The target is glutaredoxin from Bacillus.

Target sequence: MMQRRKNKMIKITVFTKNNCNDCKRLNLMLDNFPSDVATLDVTYFNVEEPENAHFIQDYDLMAMPALRIENDDIIHGFQEGKVMTRLGV

Starting minibinder sequence: QKSKIPVLDFKNAKSEADYKAAVKALEEAEKDGATEVEVIDEDGEVLVLFFKYVLYFLRLFLQ

Backbone model:
């Protein structure tokens, strides 16, 4: 059966904070993403870690979680509809 | 068949109660043979997505 669905690799950078319910939901979504849609290469940075705090100013992060899918503009906050659409759901 | 495509509004409806109502609406639409769902994203754009993935993620968020 030839399907258009293949294991394409999508790179995602995620910025999180502590005590963040929406970060938890995004983590669940990405960690459990259906492999028949895409394979995700996700990197997480907790911005409360000192080595990561610079990302807030560098990317003008306005809400957590924030993520960048490939080289797109940052998605600020957990916008599950935008994420689903961009990832091919 | 008289499936209307169910509509989910992620722009305005993000509470736990909203997600539970969305799951119930999708489960009812599944009984009518729905395979797609309209989603209003956070910018107000309307997109058509595969029903099974949307239902899967909504259930996951409620865990």
């Amino acid at each position: 059966m030839m399907q258009r669905r293949k294991n394409k690799m999508i790179k995602i950078t995620v910025f999180t904070k502590n005590n963040c319910n929406d970060c938890k939901r995004l983590n669940l979504m990405l960690d459990n993403f259906p492999s028949d849609v895409a394979t995700l290469d996700v990197t997480y940075f907790n911005v409360e870690e000192p080595e990561n705090a610079h990302f807030i100013q560098d990317y003008d992060l306005m809400a957590m979680p924030a993520l960048r899918i490939e080289n797109d503009d940052i998605i600020h906050g957990f916008q599950e509809g935008k994420v689903m659409t961009r990832l091919g759901v | 068949q008289k499936s209307k495509i169910p509509v989910l509004d992620f722009k305005n409806a993000k509470s736990e109660a909203d997600y539970k109502a969305a799951v119930k609406a999708l489960e009812e639409a599944e009984k009518d043979g729905a395979t797609e769902v309209e989603v209003i994203d956070e910018d107000g754009e309307v997109l058509v997505l595969f029903f099974k993935y949307v239902l899967y993620f909504l259930r996951l968020f409620l865990q």

All structures and binding effects here are computed predictions rather than laboratory measurements.

## Step 1: Positions 16, 42 and 54

Will the target be bound less tightly after the binder mutations Glu16→Gly, Glu42→Ala and Val54→Pro?

Result: Yes, predicted binding is far weaker, and the starting design remains the incumbent. No reliable complex emerges. Alanine cannot reproduce the hydrogen bonds a glutamate side chain offers to the backbone of target Glu80, Gly81 and Lys82. Glycine and proline may also destabilize the binder's helices, so the blame cannot be assigned to one mutation.

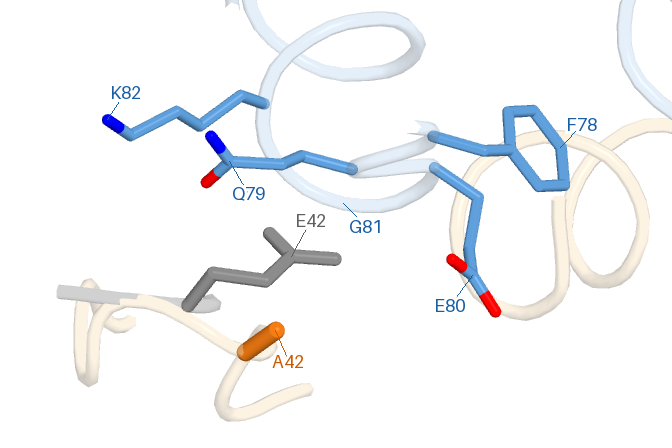
Glu42→Ala overlaid on the incumbent's pose, with the old side chain gray, the new one orange and target residues Phe78 to Lys82 blue. Each close-up shows one of several predicted models, with close polar atoms joined by dashes; some don't hold up in repeat predictions, and the text doesn't count them.

## Step 2: Positions 10, 14 and 60

How do Phe10→Met, Lys14→Arg and Leu60→Pro alter the interaction?

Result: The modelled interaction is greatly diminished, with no dependable placement of the binder. In the incumbent, Phe10 rests against target Glu80, Gly81 and Met84, Lys14 pairs with target Glu80, and Leu60 meets target Leu28 and Asn32. A helix-breaking proline is a plausible culprit, though it is not tested alone.

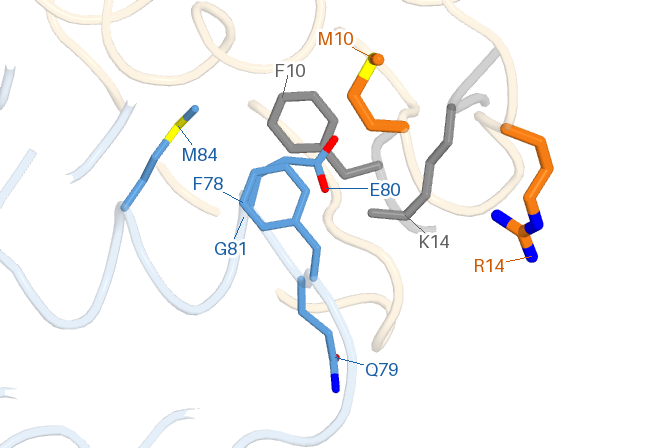
Lys14→Arg and Phe10→Met overlaid on the incumbent's pose, near target Phe78, Glu80 and Met84.

## Step 3: Position 47

Should Leu47→Lys be avoided?

Result: No, it boosts predicted binding and is carried forward. Both side chains on this strand lie against target Thr85, so lysine's long carbon stem may stand in for leucine while its charged tip suits the solvent. Binder Val39 now also reaches Thr85 and binder Glu42 settles against target Gly81, although binder Lys14 loses its hydrogen bond to the backbone of target Phe78.

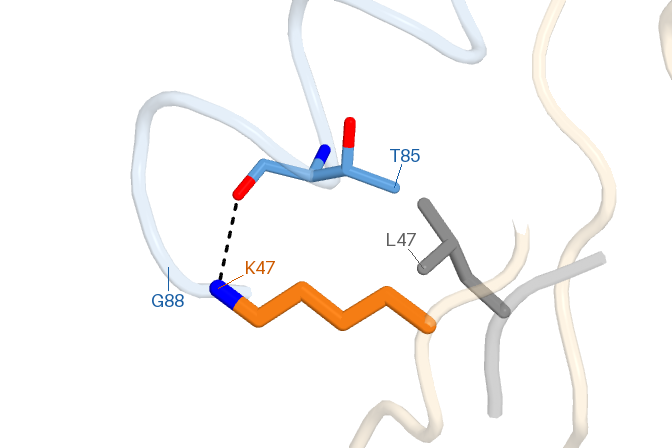
Leu47→Lys beside target Thr85 and Gly88.

## Step 4: Position 57

Will the target be bound less tightly after Phe57→Trp?

Result: No, it is predicted to be bound about equally tightly, and Phe57 stays. The larger ring on the binder's second helix keeps contact with target Met29, Phe33, Pro34 and Met84. It gives up target Val89, which binder Phe50 picks up, while binder Tyr53 loses target Asp36. This hydrophobic patch seems to accept extra bulk without rewarding it.

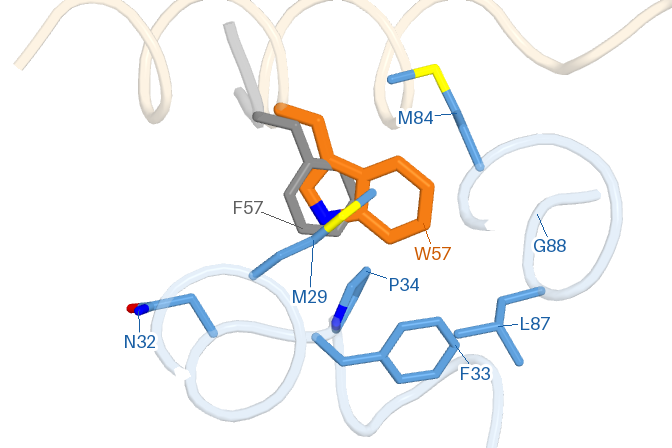
Phe57→Trp among target Met29, Phe33, Pro34 and Met84.

## Step 5: Position 53

What does Tyr53→Thr do to the interaction?

Result: The computed interaction is diminished, so the mutation is dropped. From the second helix, tyrosine reaches target Pro34, Val37 and Val89 and hydrogen-bonds to Asp36, whereas threonine only grazes Val37. A new salt bridge from binder Lys52 to target Asp36 apparently cannot make up for the missing ring.

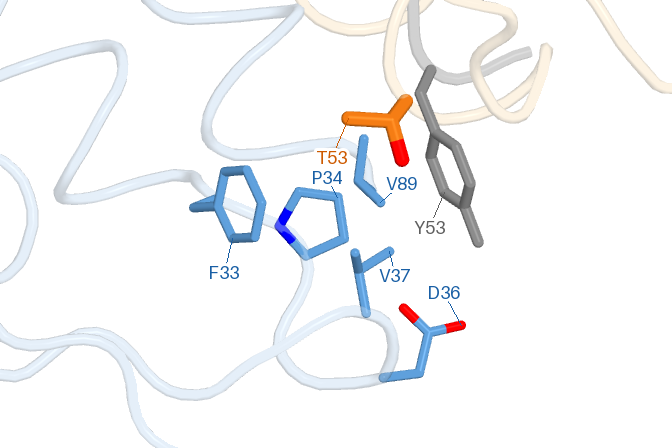
Tyr53→Thr near target Pro34, Asp36, Val37 and Val89.

## Step 6: Position 42

Is Glu42→Lys a mutation to avoid?

Result: Yes, predicted binding drops sharply, and no convincing bound arrangement remains. Reversing this loop residue's charge might look attractive, because it sits near the target's negative Glu80. But Glu42 hydrogen-bonds to the backbone of target Glu80, Gly81 and Lys82, at the start of a helix. Exposed amide groups at such sites welcome a carboxylate, which probably explains why lysine is a poor substitute.

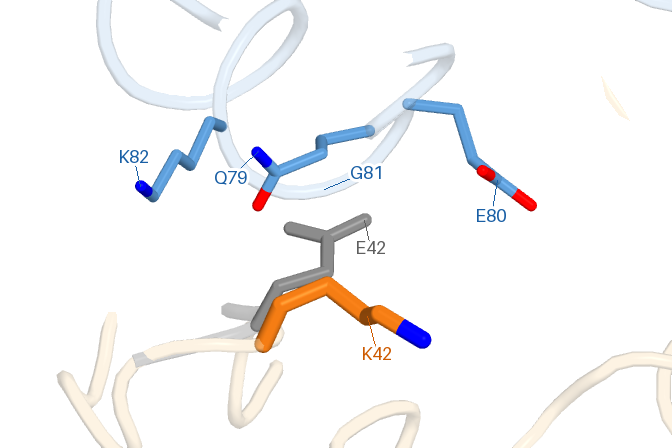
Glu42→Lys overlaid on the incumbent's pose, beside target Gln79 to Lys82.

## Step 7: Position 53

Will Tyr53→Phe loosen the binder's hold?

Result: No, the predicted hold is tighter, and this variant becomes the incumbent. Without its hydroxyl, the ring loses the hydrogen bond to target Asp36. It keeps target Pro34 and trades Val37 and Val89 for Phe33, Met84 and Gly88. Binder Lys47 also gains a hydrogen bond to the backbone of target Gly88. The benefit may come from this wider rearrangement, and so may depend on neighboring residues.

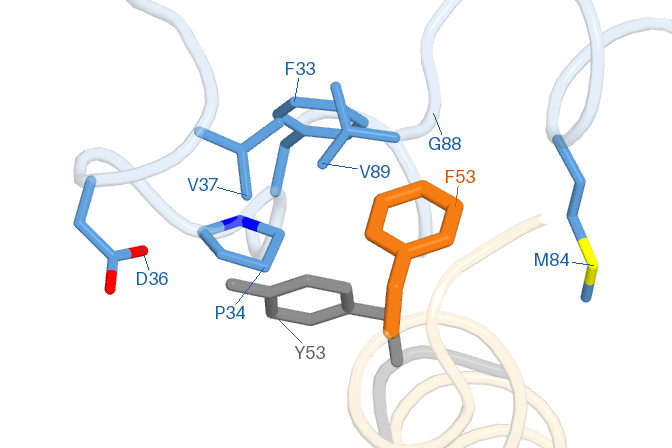
Tyr53→Phe with target Phe33, Pro34, Asp36, Met84 and Gly88.

## Step 8: Position 42

How does Glu42→Val change the interaction?

Result: It is predicted to be greatly diminished, and the binder finds no trustworthy position. Valine is uncharged, but its short, branched side chain cannot accept hydrogen bonds from the backbone of target Glu80, Gly81 and Lys82. Together with step 6, this suggests that losing the carboxylate is costly even without a charge reversal.

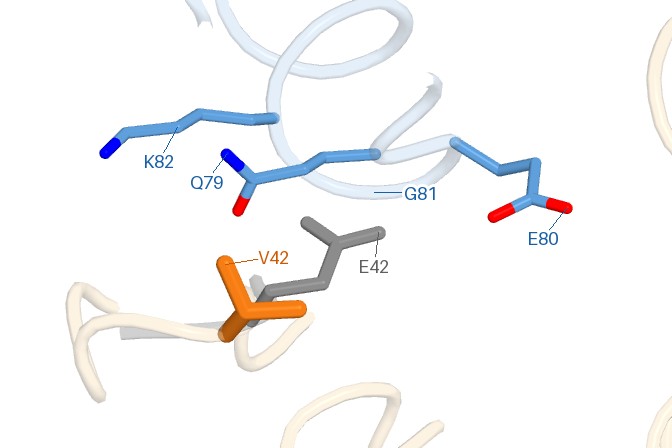
Glu42→Val next to target Gln79 to Lys82.

## Step 9: Positions 53 and 56

Should the pairing of Phe53→Tyr and Tyr56→Lys be avoided?

Result: Yes, on this incumbent predicted binding drops, and the pair is set aside. Tyr53 regains its hydrogen bond to target Asp36 but leaves Phe33, Met84 and Gly88. One helical turn along, Lys56 keeps the backbone hydrogen bond to target Asn32 but loses Pro34. Binder Leu60 and Phe61 also lose target Leu28 and Arg25, respectively, hinting that the helix sits less snugly.

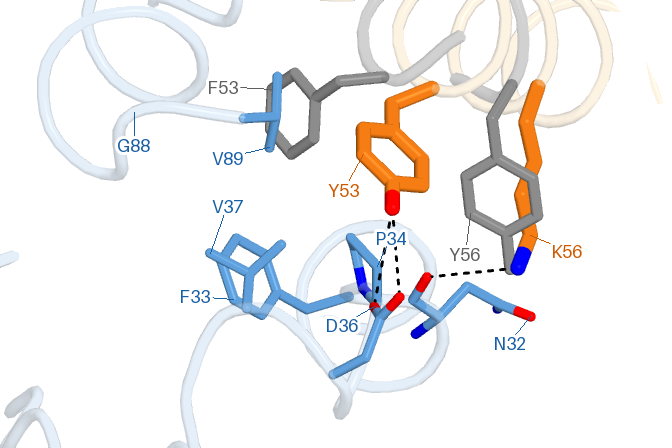
Phe53→Tyr and Tyr56→Lys near target Asn32, Pro34 and Asp36.

## Step 10: Positions 50 and 56

Will the target be bound less tightly after Phe50→Lys and Tyr56→Lys?

Result: No, computed binding is about the same, and the incumbent stands. On its strand, Lys50 preserves both the contact and the backbone-to-backbone hydrogen bond with target Val89. Lys56 still lies against target Asn32 and Pro34, though without the hydrogen bond to Asn32. The lysines appear to cover most of what the rings provide.

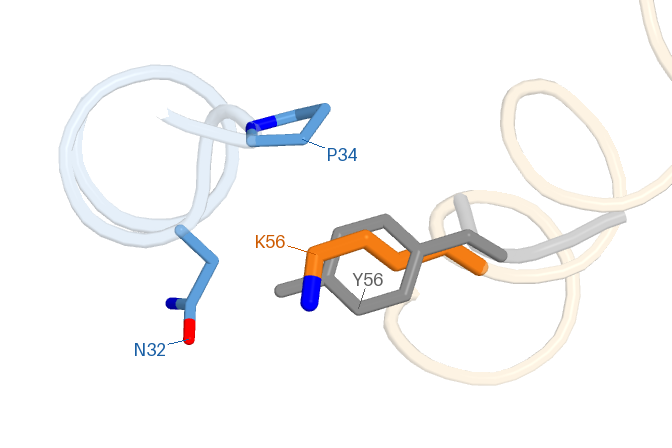
Tyr56→Lys beside target Asn32 and Pro34.

## Step 11: Positions 10, 43 and 61

How do Phe10→Lys, Asp43→Lys and Phe61→Arg affect the interaction?

Result: The predicted interaction is severely weakened, leaving no credible complex to inspect. The incumbent's Phe10 covers target Gly81 and Met84, its Phe61 meets target Met29 and Phe78, and its Asp43 forms a salt bridge with target Lys82. The mutations would put charges on nonpolar surfaces and turn an attraction into a repulsion, any of which could be responsible.

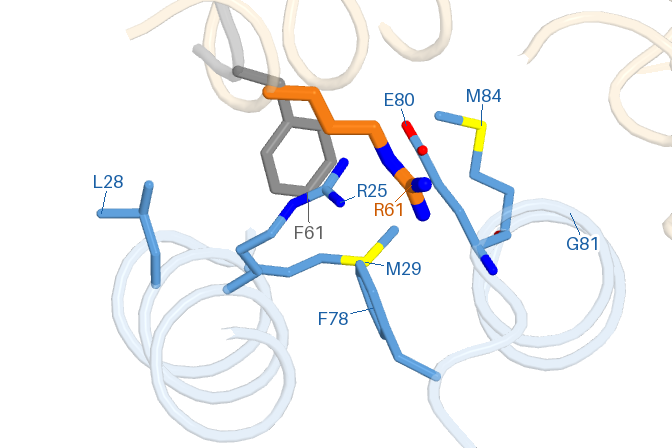
Phe61→Arg overlaid on the incumbent's pose, among target Arg25, Met29, Phe78 and Glu80.

## Step 12: Positions 42, 53 and 61

Should Glu42→Met, Phe53→Met and Phe61→Tyr be avoided as a set?

Result: Yes, expected binding falls steeply, and the binder's placement becomes uncertain. Removing the Glu42 carboxylate could be enough, judging from steps 6 and 8. However, the set also takes a ring away from target Phe33 and Pro34 and adds a hydroxyl near target Met29 and Phe78, and these effects cannot be separated.

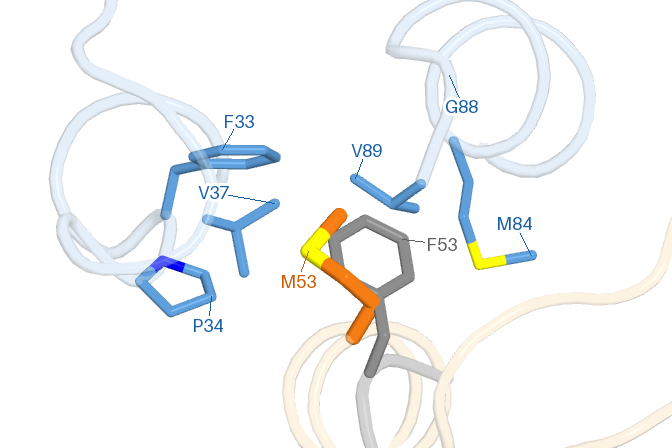
Phe53→Met with target Phe33, Pro34, Met84 and Gly88.

## Step 13: Position 50

Will Phe50→Lys alone weaken binding?

Result: No, predicted binding is roughly unchanged, so the incumbent stays. The hydrogen bond to target Val89 runs between backbones and needs no particular side chain, and lysine touches Val89 as phenylalanine does. Elsewhere, binder Phe57 gains target Met84 while binder Phe61 loses its packing against target Arg25, perhaps an even trade.

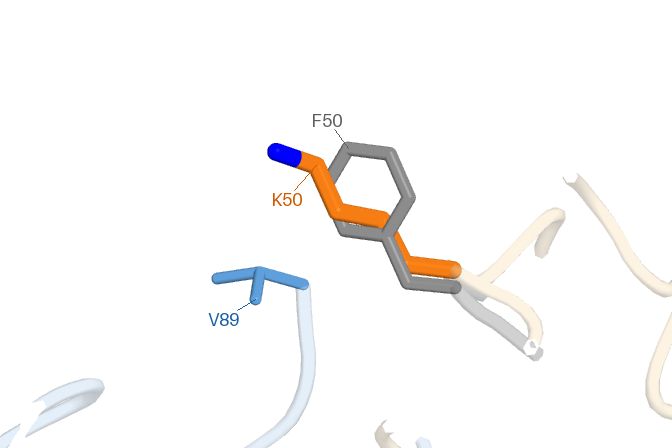
Phe50→Lys beside target Val89.

## Step 14: Positions 10, 19 and 49

How do Phe10→Tyr, Tyr19→Glu and Leu49→Pro alter the interaction?

Result: The modelled interaction is diminished, and none of them is kept. Tyr10 adds a hydrogen bond to target Glu80. In the first helix, Glu19 gains a salt bridge to target Arg25 but replaces a hydrogen bond to Glu80 with a nearby like charge.

Pro49 only brushes target Val89, where leucine spans Met84, Thr85, Gly88 and Val89. Binder Lys47 and Phe50 also lose their hydrogen bonds to the target backbone, suggesting that proline distorts the strand, though its share of the loss is unknown.

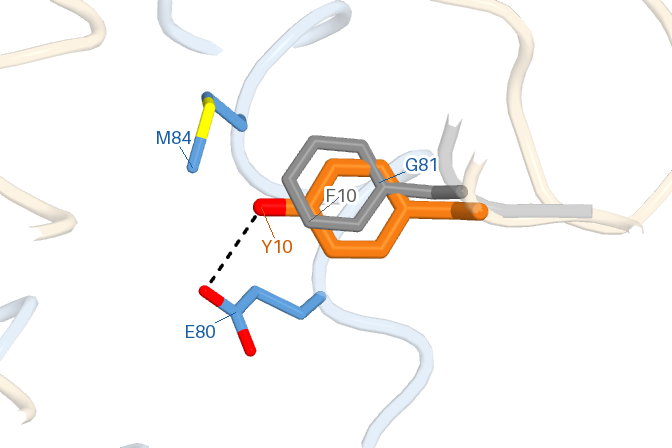
Phe10→Tyr against target Glu80, Gly81 and Met84.

## Step 15: Positions 50, 53 and 56

Should the combination of Phe50→Lys, Phe53→Tyr and Tyr56→Lys be avoided?

Result: No, it improves predicted binding, and all three enter the incumbent. Lys50 and Lys56 keep their hydrogen bonds to the backbones of target Val89 and Asn32, with less packing, and Tyr53 again bonds to target Asp36. Binder Tyr19, Glu42 and Val54 gain contact with target Arg25, Lys82 and Met84, respectively.

Subsets of these mutations are neutral or harmful in steps 9, 10 and 13, so the benefit seems to belong to the combination. The contacts do not clearly explain why.

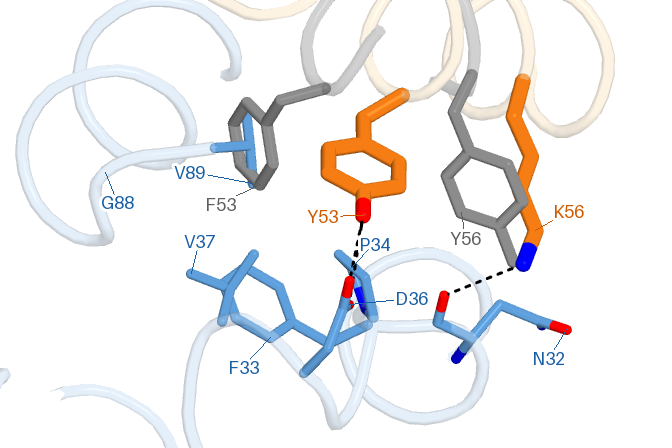
Phe53→Tyr and Tyr56→Lys with target Asn32, Pro34, Asp36 and Val89.

## Step 16: Positions 51 and 54

Will the target be held less tightly after Phe51→Leu and Val54→Ala?

Result: No, it is predicted to be held more tightly, and both second-helix mutations are carried forward. Position 51 has no lasting target contact before or after, and Ala54 merely skims target Met84 and Val89, where valine rests on Met84. Binder Leu49 gains target Gly88 and binder Lys56 leans on target Asn32, but other contacts go, including the hydrogen bond from binder Lys50 to Val89. Smaller side chains may let the helix settle differently, though the contacts offer no clear explanation.

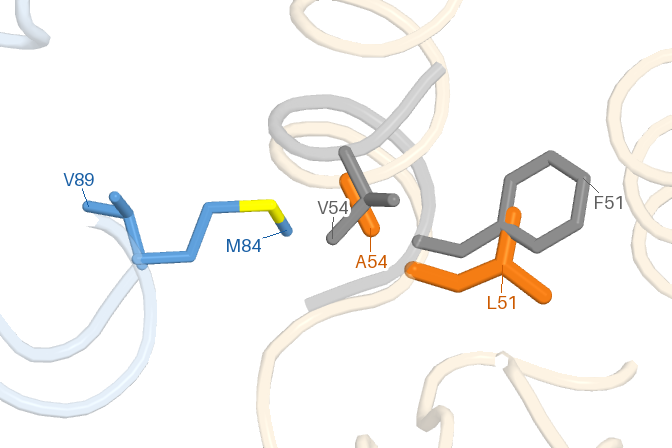
Val54→Ala and Phe51→Leu with target Met84 and Val89.

## Step 17: Position 10

What does Phe10→Trp do to the interaction?

Result: The computed interaction is greatly diminished, and Phe10 stays. Tryptophan keeps this loop's contacts with target Glu80, Gly81 and Met84 and even adds a hydrogen bond to Glu80. However, binder Lys14 loses its salt bridge to Glu80, binder Tyr19 no longer rests against it, and binder Phe61 loses a backbone hydrogen bond to target Arg25. The larger ring probably crowds its neighbors.

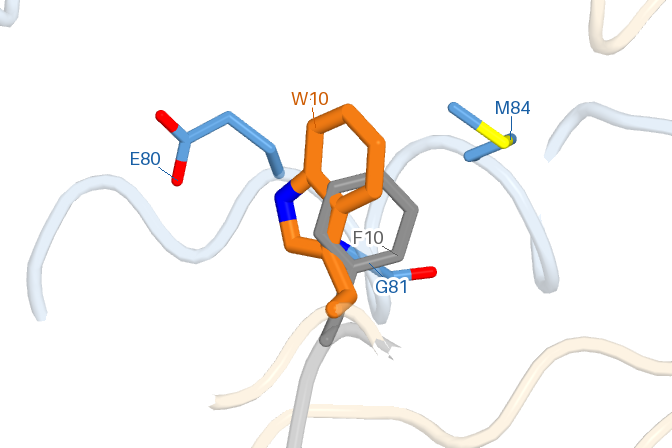
Phe10→Trp against target Glu80, Gly81 and Met84.

## What this target wants from a binder

The best design is the incumbent from step 16, predicted to bind far better than the start. It carries Leu47→Lys, Phe50→Lys, Phe51→Leu, Val54→Ala and Tyr56→Lys, with position 53 back at tyrosine.

Final sequence: QKSKIPVLDFKNAKSEADYKAAVKALEEAEKDGATEVEVIDEDGEVKVLKLKYALKFLRLFLQ

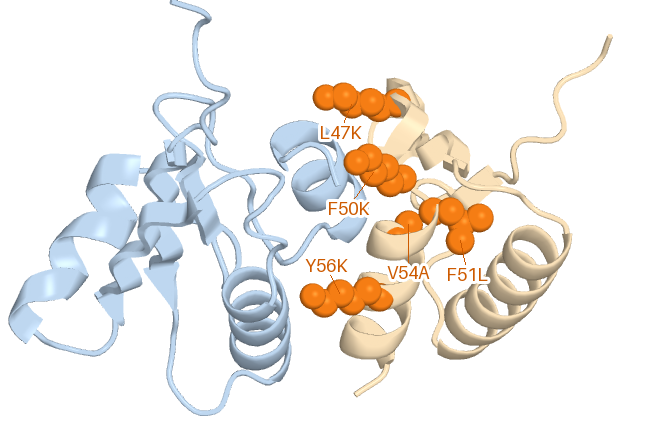
The final complex, with the target pale blue, the binder pale orange and side chains that differ from the start as orange spheres.

The predictions most clearly favor glutamate at binder position 42, facing the backbone of target Glu80 to Lys82, and phenylalanine over tryptophan at position 10. Around these, the best design keeps Lys14 and Tyr19 on target Glu80, and Asp43 paired with target Lys82.

They also favor nonpolar cover for the target surface around Met29, Phe33, Pro34, Met84 and Val89, supplied by binder Leu49, Phe57, Phe61 and an aromatic ring at 53, with Leu60 alongside. Whether tyrosine or phenylalanine does better at 53 depends on its neighbors. Lysine is favored at 47, lysines at 50 and 56 in company with Tyr53, and the smaller Leu51 and Ala54 as a pair.

The predictions argue against replacing Glu42 or shrinking position 53 to threonine. Prolines in helices or strands and charges at positions 10 and 61 also look risky, although that evidence comes only from combined mutations.